Nanobody variants against UPF0122 protein JFY71_08260

The target is UPF0122 protein JFY71_08260 from Bacillota.

Target sequence: MEKLVEVAILFDYYGELLSKKQFKMVDEYYNEDLSLTEIAELNNISKQAVSENLKRAINKLYSFEKKLNLINKGYNASKLLKKIKEDLNNLALKYSFSEEIIYKDIIFEIDKFLDENAGDNYL

Starting nanobody, numbered sequentially rather than by an antibody scheme: QLQLVESGGGLVQAGGSLRLSCTASGSTVGMGWFRQGPGKEREFVAVIFSPFGFTYYVDSVKGRFTISRDNAKNTLYLQMNSLKSEDTAVYYCAARLRGQGKMDYWGKGTRVTVSS

A model of the two together, with the target as the first chain:
């Protein structure tokens, strides 16, 4: 369950970097929800060969994140901005500037980033 | 609409070098090179992501190709050294505006031919 979600996220970020054969096989298993047996039949290979090919493709997806770090950086940036937003809200309350246009604009930009990066915290 | 214009393709002898360029009309999160050889499927070659410039290369080009980017000029480069006949392909520049998803924009490609 959790690994299935991790692979889906990795595939969404890095799938195009796989070979076309690897891309198709991961897509068949994780997005089209085909069984190993169905994939084996479609590709005229054994079920064991499908399992081995998927394992190699998934390992490649993890190696992309290890080198490119796009998912982890997005998560860490979101955590930092949530903390900054919290501290700014506390400051605005303490010094009564919650209605300032500059403050509202800053909060809007933080919220925009947080909305664009929601949900990528599994890695 | 982002525009990608490749240049620098041509004919080169095996063992030689060539430098491809791709100019983007605006900002991107990631840019990369893909190639399609005669009778083959398009394959990933190399990618570079902003702002930290992390890169990844397909195994067949590691140590021979170098991807780089000039952010001031919105220009992507691919330095190709020690070229082999199997590097013969149309090379496509691609760009994405987000960290997730597919390459959103593609160039028309530039042909590289490596003669033996």
């Amino acid at each position: 369950m959790e690994k299935l979600v991790e692979v889906a996220i990795l595939f969404d970020y890095y799938g195009e970097l796989l070979s076309k054969k690897q891309f198709k096989m991961v897509d068949e298993y994780y997005n089209e929800d085909l069984s190993l047996t169905e994939i084996a039949e479609l590709n005229n290979i054994s079920k064991q060969a499908v399992s081995e090919n998927l394992k190699r493709a998934i390992n490649k997806l993890y190696s992309f994140e290890k080198k490119l770090n796009l998912i982890n950086k997005g998560y860490n940036a979101s955590k930092l901005l949530k903390k900054i937003k919290e501290d700014l809200n506390n400051l605005a309350l303490k010094y009564s500037f919650s209605e300032e246009i500059i403050y509202k604009d800053i909060i809007f930009e933080i919220d925009k980033f947080l909305d664009e990066n929601a949900g990528d915290n599994y890695l | 609409q982002l525009q990608l214009v490749e240049s620098g393709g041509g004919l080169v002898q095996a063992g030689g070098s060539l430098r491809l360029s791709c100019t983007a009309s605006g900002s991107t999160v990631g840019m990369g090179w893909f190639r399609q050889g005669p009778g083959k499927e398009r394959e990933f070659v190399a990618v570079i992501f902003s702002p930290f410039g992390f890169t990844y290369y397909v195994d067949s080009v590691k140590g021979r190709f170098t991807i780089s980017r000039d952010n001031a000029k919105n220009t992507l480069y691919l330095q190709m050294n020690s070229l082999k006949s199997e590097d013969t392909a149309v090379y496509y520049c691609a760009a994405r505006l987000r960290g997730q998803g597919k390459m959103d924009y593609w160039g028309k490609g530039t042909r590289v031919t490596v003669s033996s």

Every structure and binding outcome here comes from computational prediction, not measurement.

Problem 1. Does K102→R impair the starting nanobody's predicted binding?

Solution. No, it improves predicted binding, and the variant becomes the working design. Lysine and arginine both rest against the target's acidic E16, so that contact does not explain the gain. Elsewhere, binder V29 and P51 now meet target E116 and F113, respectively, and binder G99 forms a backbone hydrogen bond with E116.

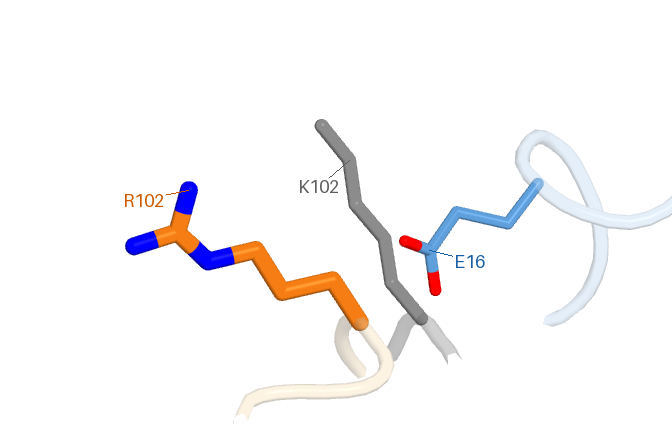
K102→R beside target E16, with the old side chain gray, the new one orange and target residues blue. Throughout, dashed lines are the polar contacts of just the one model drawn; the description keeps to bonds found in a majority of the models.

Problem 2. In the model, does G99→R + M103→Y tighten or loosen the complex?

Solution. It tightens the modelled complex, and both edits join the working design. Binder R99 keeps the backbone bond to target E116 and adds packing against L70, F113 and N117, plausibly filling space that glycine leaves empty. Binder Y103 holds target E16 as methionine does. Neither edit is tested alone, so neither can take the credit.

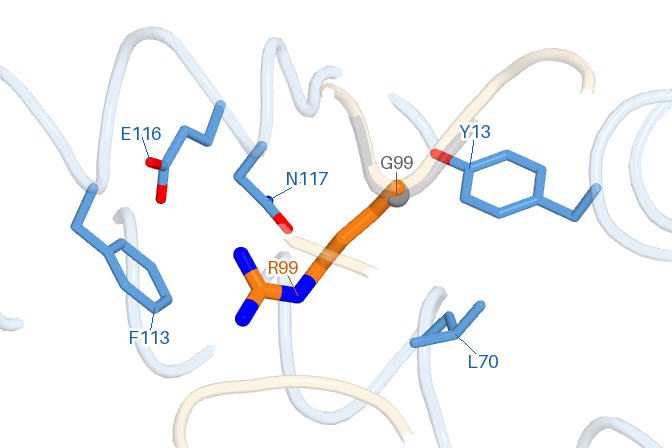
G99→R with target L70, F113, E116 and N117.

Problem 3. Pick the word for the Y56→W + R99→F variant's predicted binding: stronger or weaker?

Solution. Weaker, so neither edit is kept. Binder W56 still lies against target F64, K67 and L68 but lacks tyrosine's hydrogen bond to S63. Binder F99 trades target L70 and F113 for Y13. Either change could be responsible, and a new salt bridge from binder R98 to target D115 does not compensate.

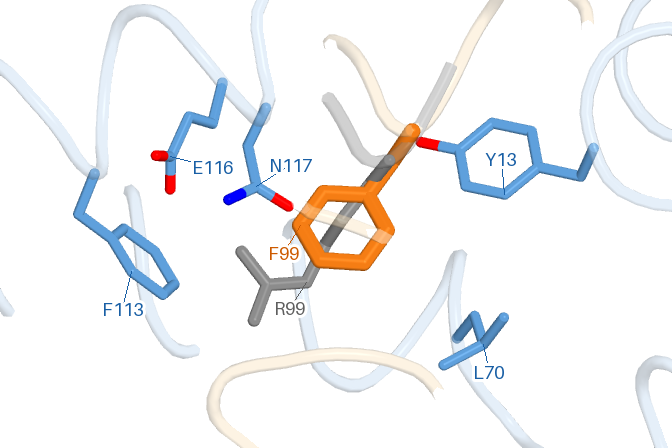
R99→F with target Y13, L70, F113, E116 and N117.

Problem 4. What is R99→I likely to do to predicted binding?

Solution. Likely little or nothing, and the working design keeps R99. Isoleucine retains the contacts with target L70 and N117 and the backbone bond to E116, while exchanging F113 for Y13. Binder Q100 also reaches target G119 and D120. The tie suggests that position 99 does not need a positive charge.

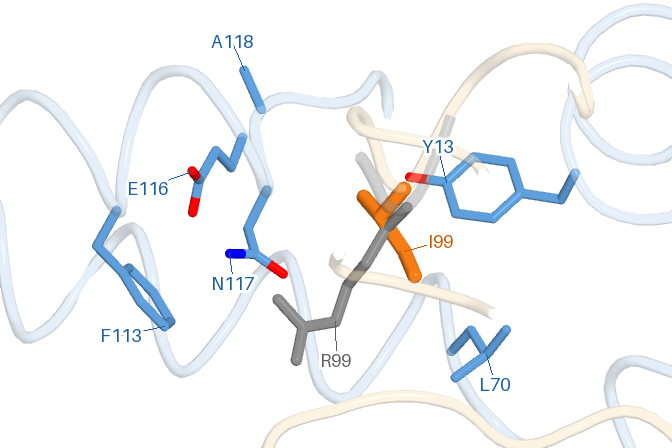
R99→I with target Y13, L70, F113, E116 and N117.

Problem 5. Is V29→A + Y56→D predicted to be better, worse or a tie?

Solution. Far worse, and both edits are dropped. In the working design, binder V29 touches target E116, and binder Y56 sits against target F64, K67 and L68. The variant cannot be placed reliably, so its contacts are unknown. A short, charged aspartate probably suits that largely nonpolar patch poorly, though shrinking V29 may contribute.

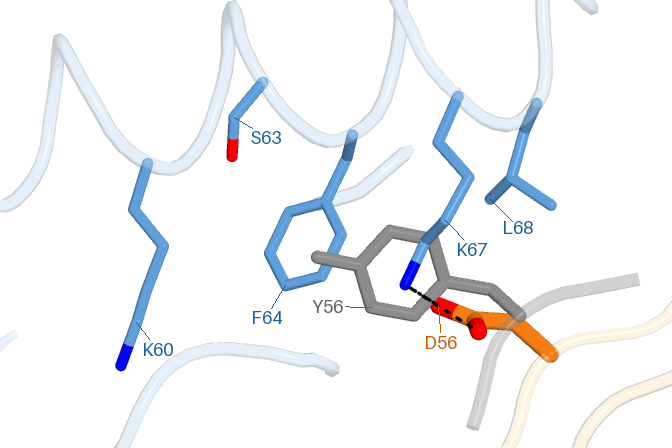
Y56→D with target S63, F64, K67 and L68.

Problem 6. Does F49→T + R99→L impair predicted binding?

Solution. Yes, severely, and the working design stands. Binder T49 still reaches target L68 and L70, though with a smaller side chain. Binder L99 engages only target N117, giving up L70, F113 and the bond to E116. Binder V29 and P51 also lose their packing. Thinner nonpolar contact is a plausible cause, but the edits' effects cannot be separated.

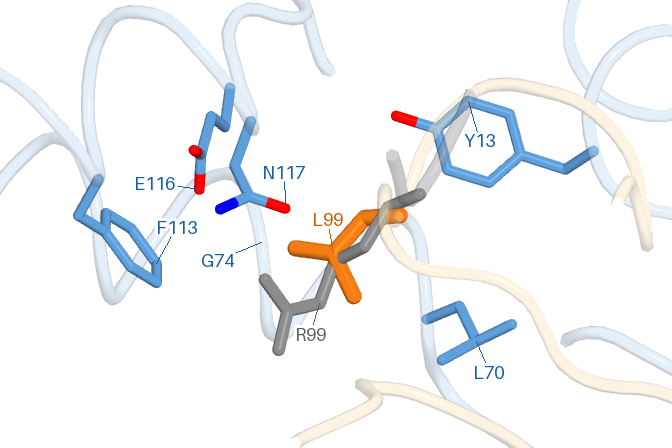
R99→L with target L70, F113, E116 and N117.

Problem 7. Does F52→D tighten or loosen the modelled complex?

Solution. It loosens the modelled complex greatly, so F52 stays. The binder's phenylalanine lies against target K73, whereas aspartate finds no lasting partner. Binder Y56 also loses target K67, and binder R99 loses target F113. A nearby lysine does not guarantee a salt bridge: here its long hydrocarbon stem may be what matters.

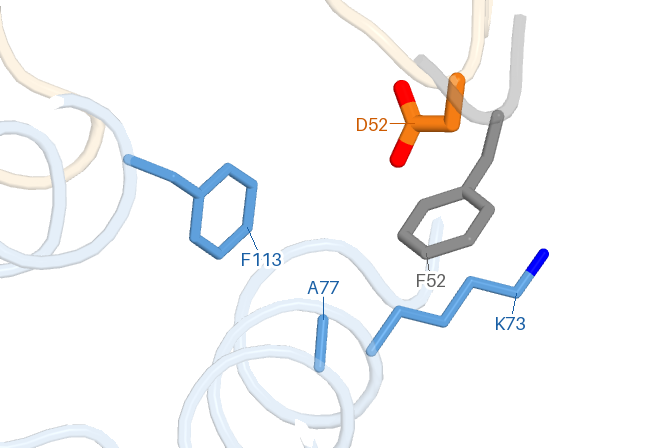
F52→D with target K73, A77 and F113.

Problem 8. Which word fits the expected binding of R98→P + R99→G: stronger or weaker?

Solution. Much weaker, and neither edit is retained. No dependable bound arrangement emerges. In the working design, binder R98 hydrogen-bonds to the backbone of target D115, while binder R99 covers target L70, F113 and N117. Proline restricts the backbone and glycine removes a side chain, so loop shape and packing may both suffer.

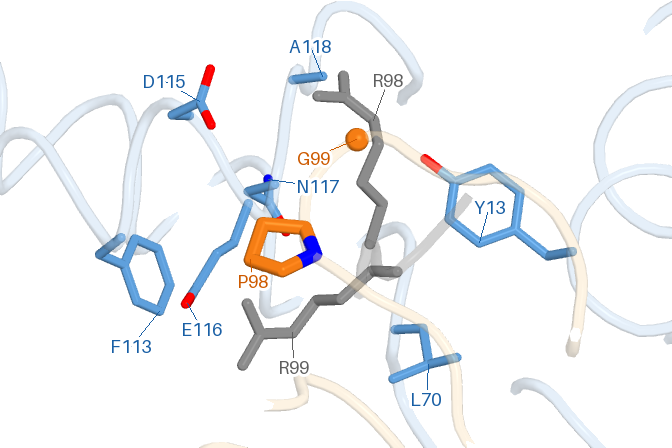
R98→P + R99→G laid onto the working design's pose, with target L70, F113, D115, E116 and N117.

Problem 9. What is F54→I + R99→W likely to do to modelled binding?

Solution. Likely enhance it, and both edits enter the working design. Binder W99 keeps the backbone bond to target E116 and spreads across Y13, L70, K73, G74 and N117. Binder I54 retains target L68 and K73 but loses N69. Binder F52 now meets target F113, and binder R98 forms a salt bridge with target D115. Tryptophan's broad ring plausibly suits this surface between helices, although its contribution is not isolated.

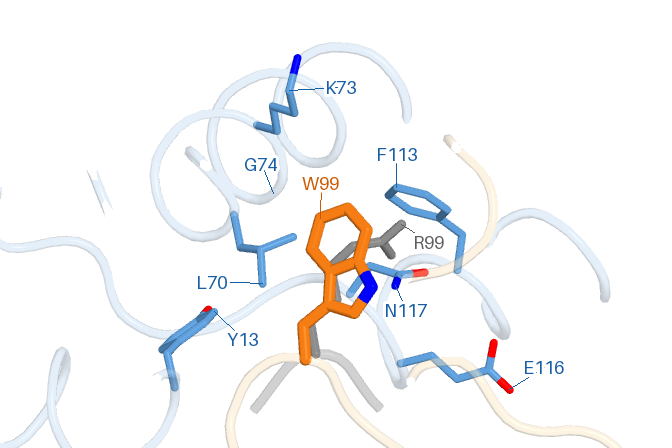
R99→W with target Y13, L70, K73, G74 and N117.

Problem 10. Which tag does the prediction give G101→I: better, worse or tie?

Solution. Worse by a wide margin, so G101 remains. The binder's glycine makes a backbone-to-backbone hydrogen bond with target D12. Isoleucine holds no consistent contact, and neighboring binder Q100 loses its grip on D12 too. The close backbone approach may leave no room for a branched side chain.

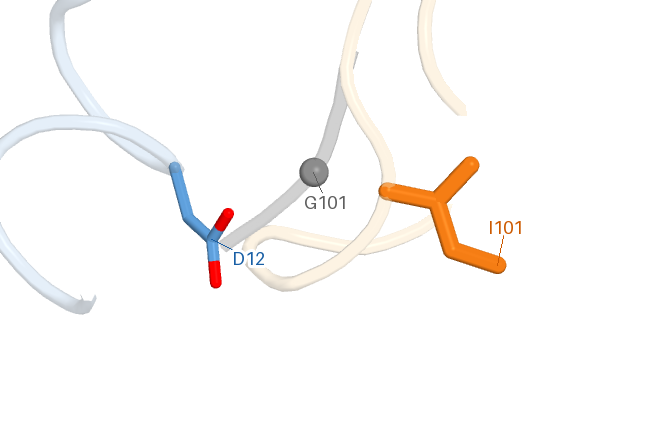
G101→I beside target D12.

Problem 11. Does G101→R impair computed binding?

Solution. Yes, heavily, and glycine again stays. Despite its complementary charge, arginine only grazes target D12, and the backbone bond disappears. Binder Q100 loses its hydrogen bond to D12 as well. With both a nonpolar and a charged replacement faring badly, glycine's small size or backbone flexibility seems to be what counts.

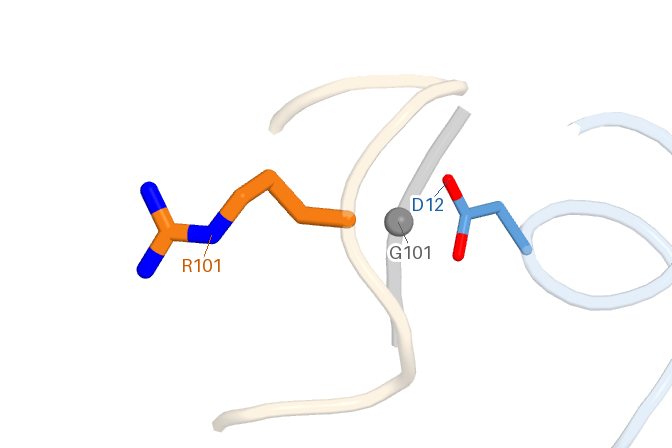
G101→R beside target D12.

Problem 12. In the model, does R96→F tighten or loosen the complex?

Solution. It loosens the modelled complex sharply and is not kept. Binder R96 hydrogen-bonds to the backbone of target D12 and Y13, which a phenylalanine side chain cannot do. The variant has no trustworthy placement to inspect, but losing those bonds is a reasonable explanation.

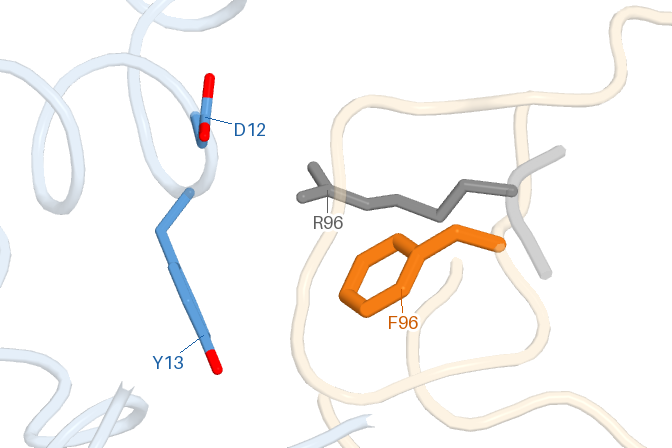
R96→F with target D12 and Y13.

Problem 13. Is predicted binding stronger or weaker with L97→G + R98→L?

Solution. Far weaker, leaving the working design unchanged. Binder L97 only brushes target E116, whereas binder R98 leans on E116 and pairs with target D115. The model settles on no clear complex for the variant. Leucine cannot supply that salt bridge, and glycine may make the loop too flexible; either could matter.

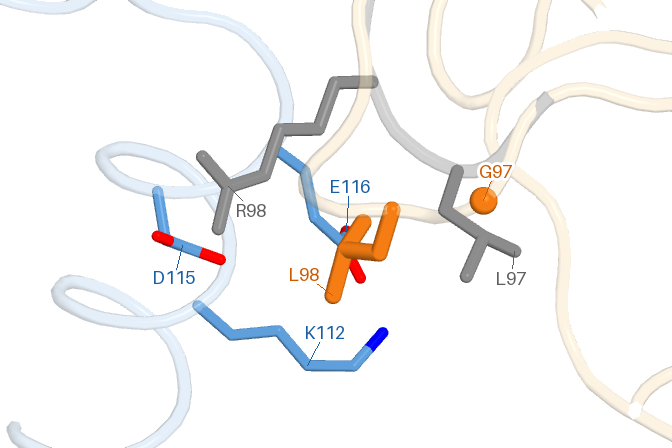
L97→G + R98→L laid onto the working design's pose, with target K112, D115 and E116.

Problem 14. What is R98→P alone likely to do to predicted binding?

Solution. Likely diminish it greatly, so R98 stays. The variant's position on the target is uncertain even with binder W99 present. Proline removes the charge that pairs with target D115 and may also bend the loop away from target E116. This trial cannot distinguish those effects.

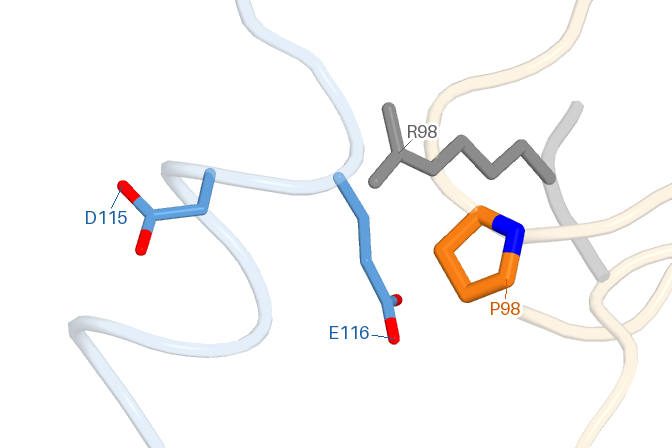
R98→P with target D115 and E116.

Problem 15. How should the prediction for F49→S be tagged: better, worse or tie?

Solution. Much worse, and F49 is retained. The binder's ring rests on target L70, which serine scarcely reaches. Binder V29 loses target E116, and binder P51 and F52 lose target F113. Like the earlier variant containing threonine here, this is consistent with a need for a large nonpolar side chain at position 49.

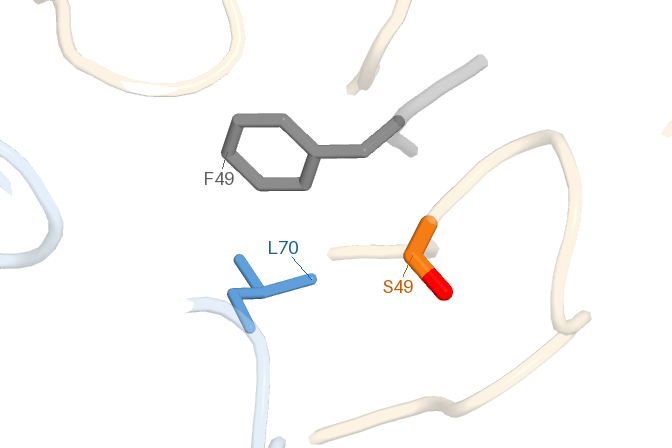
F49→S beside target L70.

Problem 16. Does W99→G + R102→Q impair modelled binding?

Solution. Yes, drastically, and both edits are discarded. Binder G99 preserves the backbone bond to target E116 but none of tryptophan's packing. In the working design, binder R102 forms a salt bridge with target D12, bonds to the F11 and D12 backbones, and lies against E16 and F23; glutamine keeps only E16. Binder G101 also loses its bond to target D12. Both edits plausibly contribute.

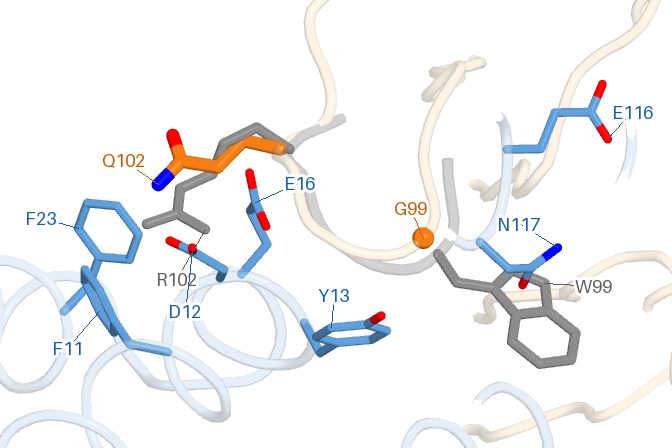
W99→G + R102→Q with target F11, D12, E16, F23 and E116.

Problem 17. Does I54→F + G101→L tighten or loosen the computed complex?

Solution. It loosens the computed complex greatly, and neither edit carries forward. The variant yields no reliable contacts to compare with those of binder I54 on target L68 and K73, or binder G101 on target D12. Leucine is the likelier cause, since earlier working designs accommodate F54 and other replacements of G101 fare badly alone.

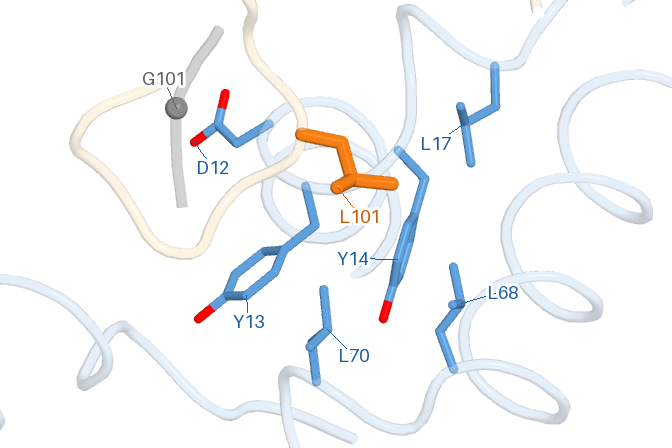
G101→L laid onto the working design's pose, with target D12, Y13, Y14 and L17.

Problem 18. Pick the word for the L97→H + Q100→H variant's expected binding: stronger or weaker?

Solution. Weaker, so the working design holds. Binder H97, like leucine, only skims target E116. Binder H100 preserves glutamine's contacts with target D12 and Y13 but bonds to the backbone of A118 instead of D120. Elsewhere, binder R98 loses its salt bridge to target D115, binder W99 loses target Y13, and binder F52 loses target F113. These indirect losses may outweigh a new salt bridge between binder R102 and target E16.

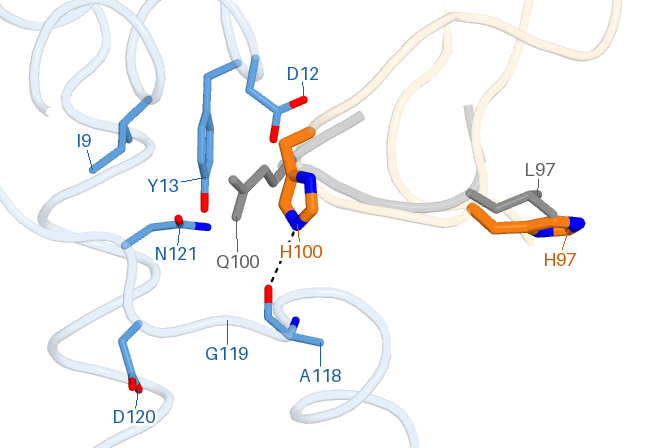
L97→H + Q100→H with target D12, Y13, A118 and D120.

Problem 19. Does the model make Y56→K better, worse or a tie?

Solution. Far worse, so Y56 remains. The binder's tyrosine lies across target F64, K67 and L68, while the lysine variant has no convincing bound position. Repulsion from K67 is possible, but the variant containing aspartate here also fares badly, so losing the aromatic ring is the simpler shared explanation.

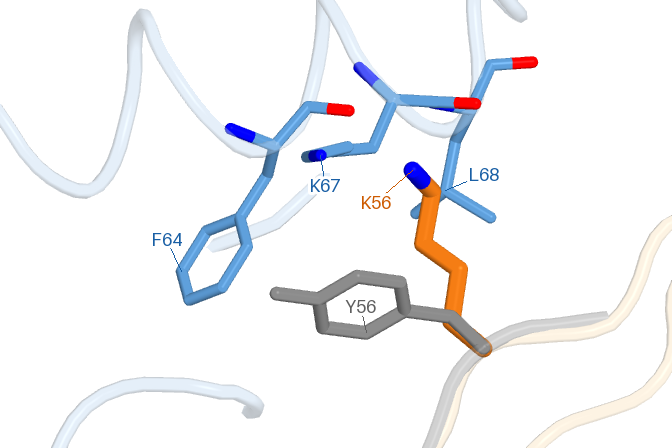
Y56→K laid onto the working design's pose, with target F64, K67 and L68.

The best design overall comes from trial 9. It differs from the start by F54→I + G99→W + K102→R + M103→Y and is predicted to bind far better, with a confidently modelled interface.

Final sequence: QLQLVESGGGLVQAGGSLRLSCTASGSTVGMGWFRQGPGKEREFVAVIFSPFGITYYVDSVKGRFTISRDNAKNTLYLQMNSLKSEDTAVYYCAARLRWQGRYDYWGKGTRVTVSS

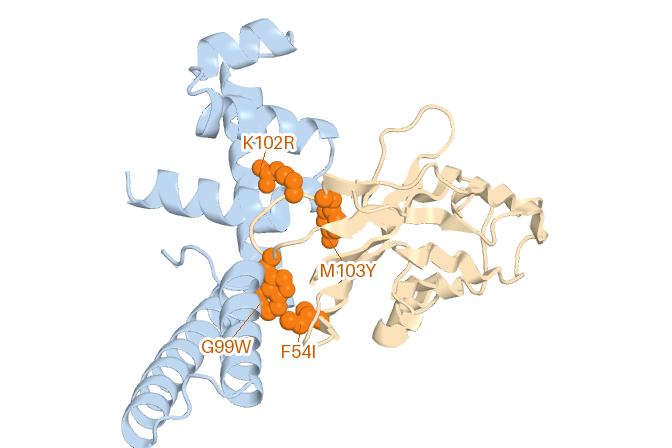
The whole final complex, with the target pale blue, the binder pale orange and side chains that differ from the start as orange spheres.

Against this target, the predictions favor a binder loop that combines arginines with close backbone pairing. Binder R96 bonds to the backbone of target D12 and Y13, while binder R98 and R102 pair with target D115 and D12, respectively. Binder position 101 favors glycine, whose backbone meets D12. Position 99 appears to favor bulk over charge, with tryptophan in the best design, alongside Q100 on target D12 and Y13, and binder Y103 on target E16.

Outside that loop, the predictions favor aromatic side chains: binder F49 on target L70, binder F52 near target K73 and F113, and binder Y56 on target F64, K67 and L68. They disfavor a small polar residue at binder position 49, aspartate at 52, charge at 56, phenylalanine at 96, proline at 98 and a bulky side chain at 101.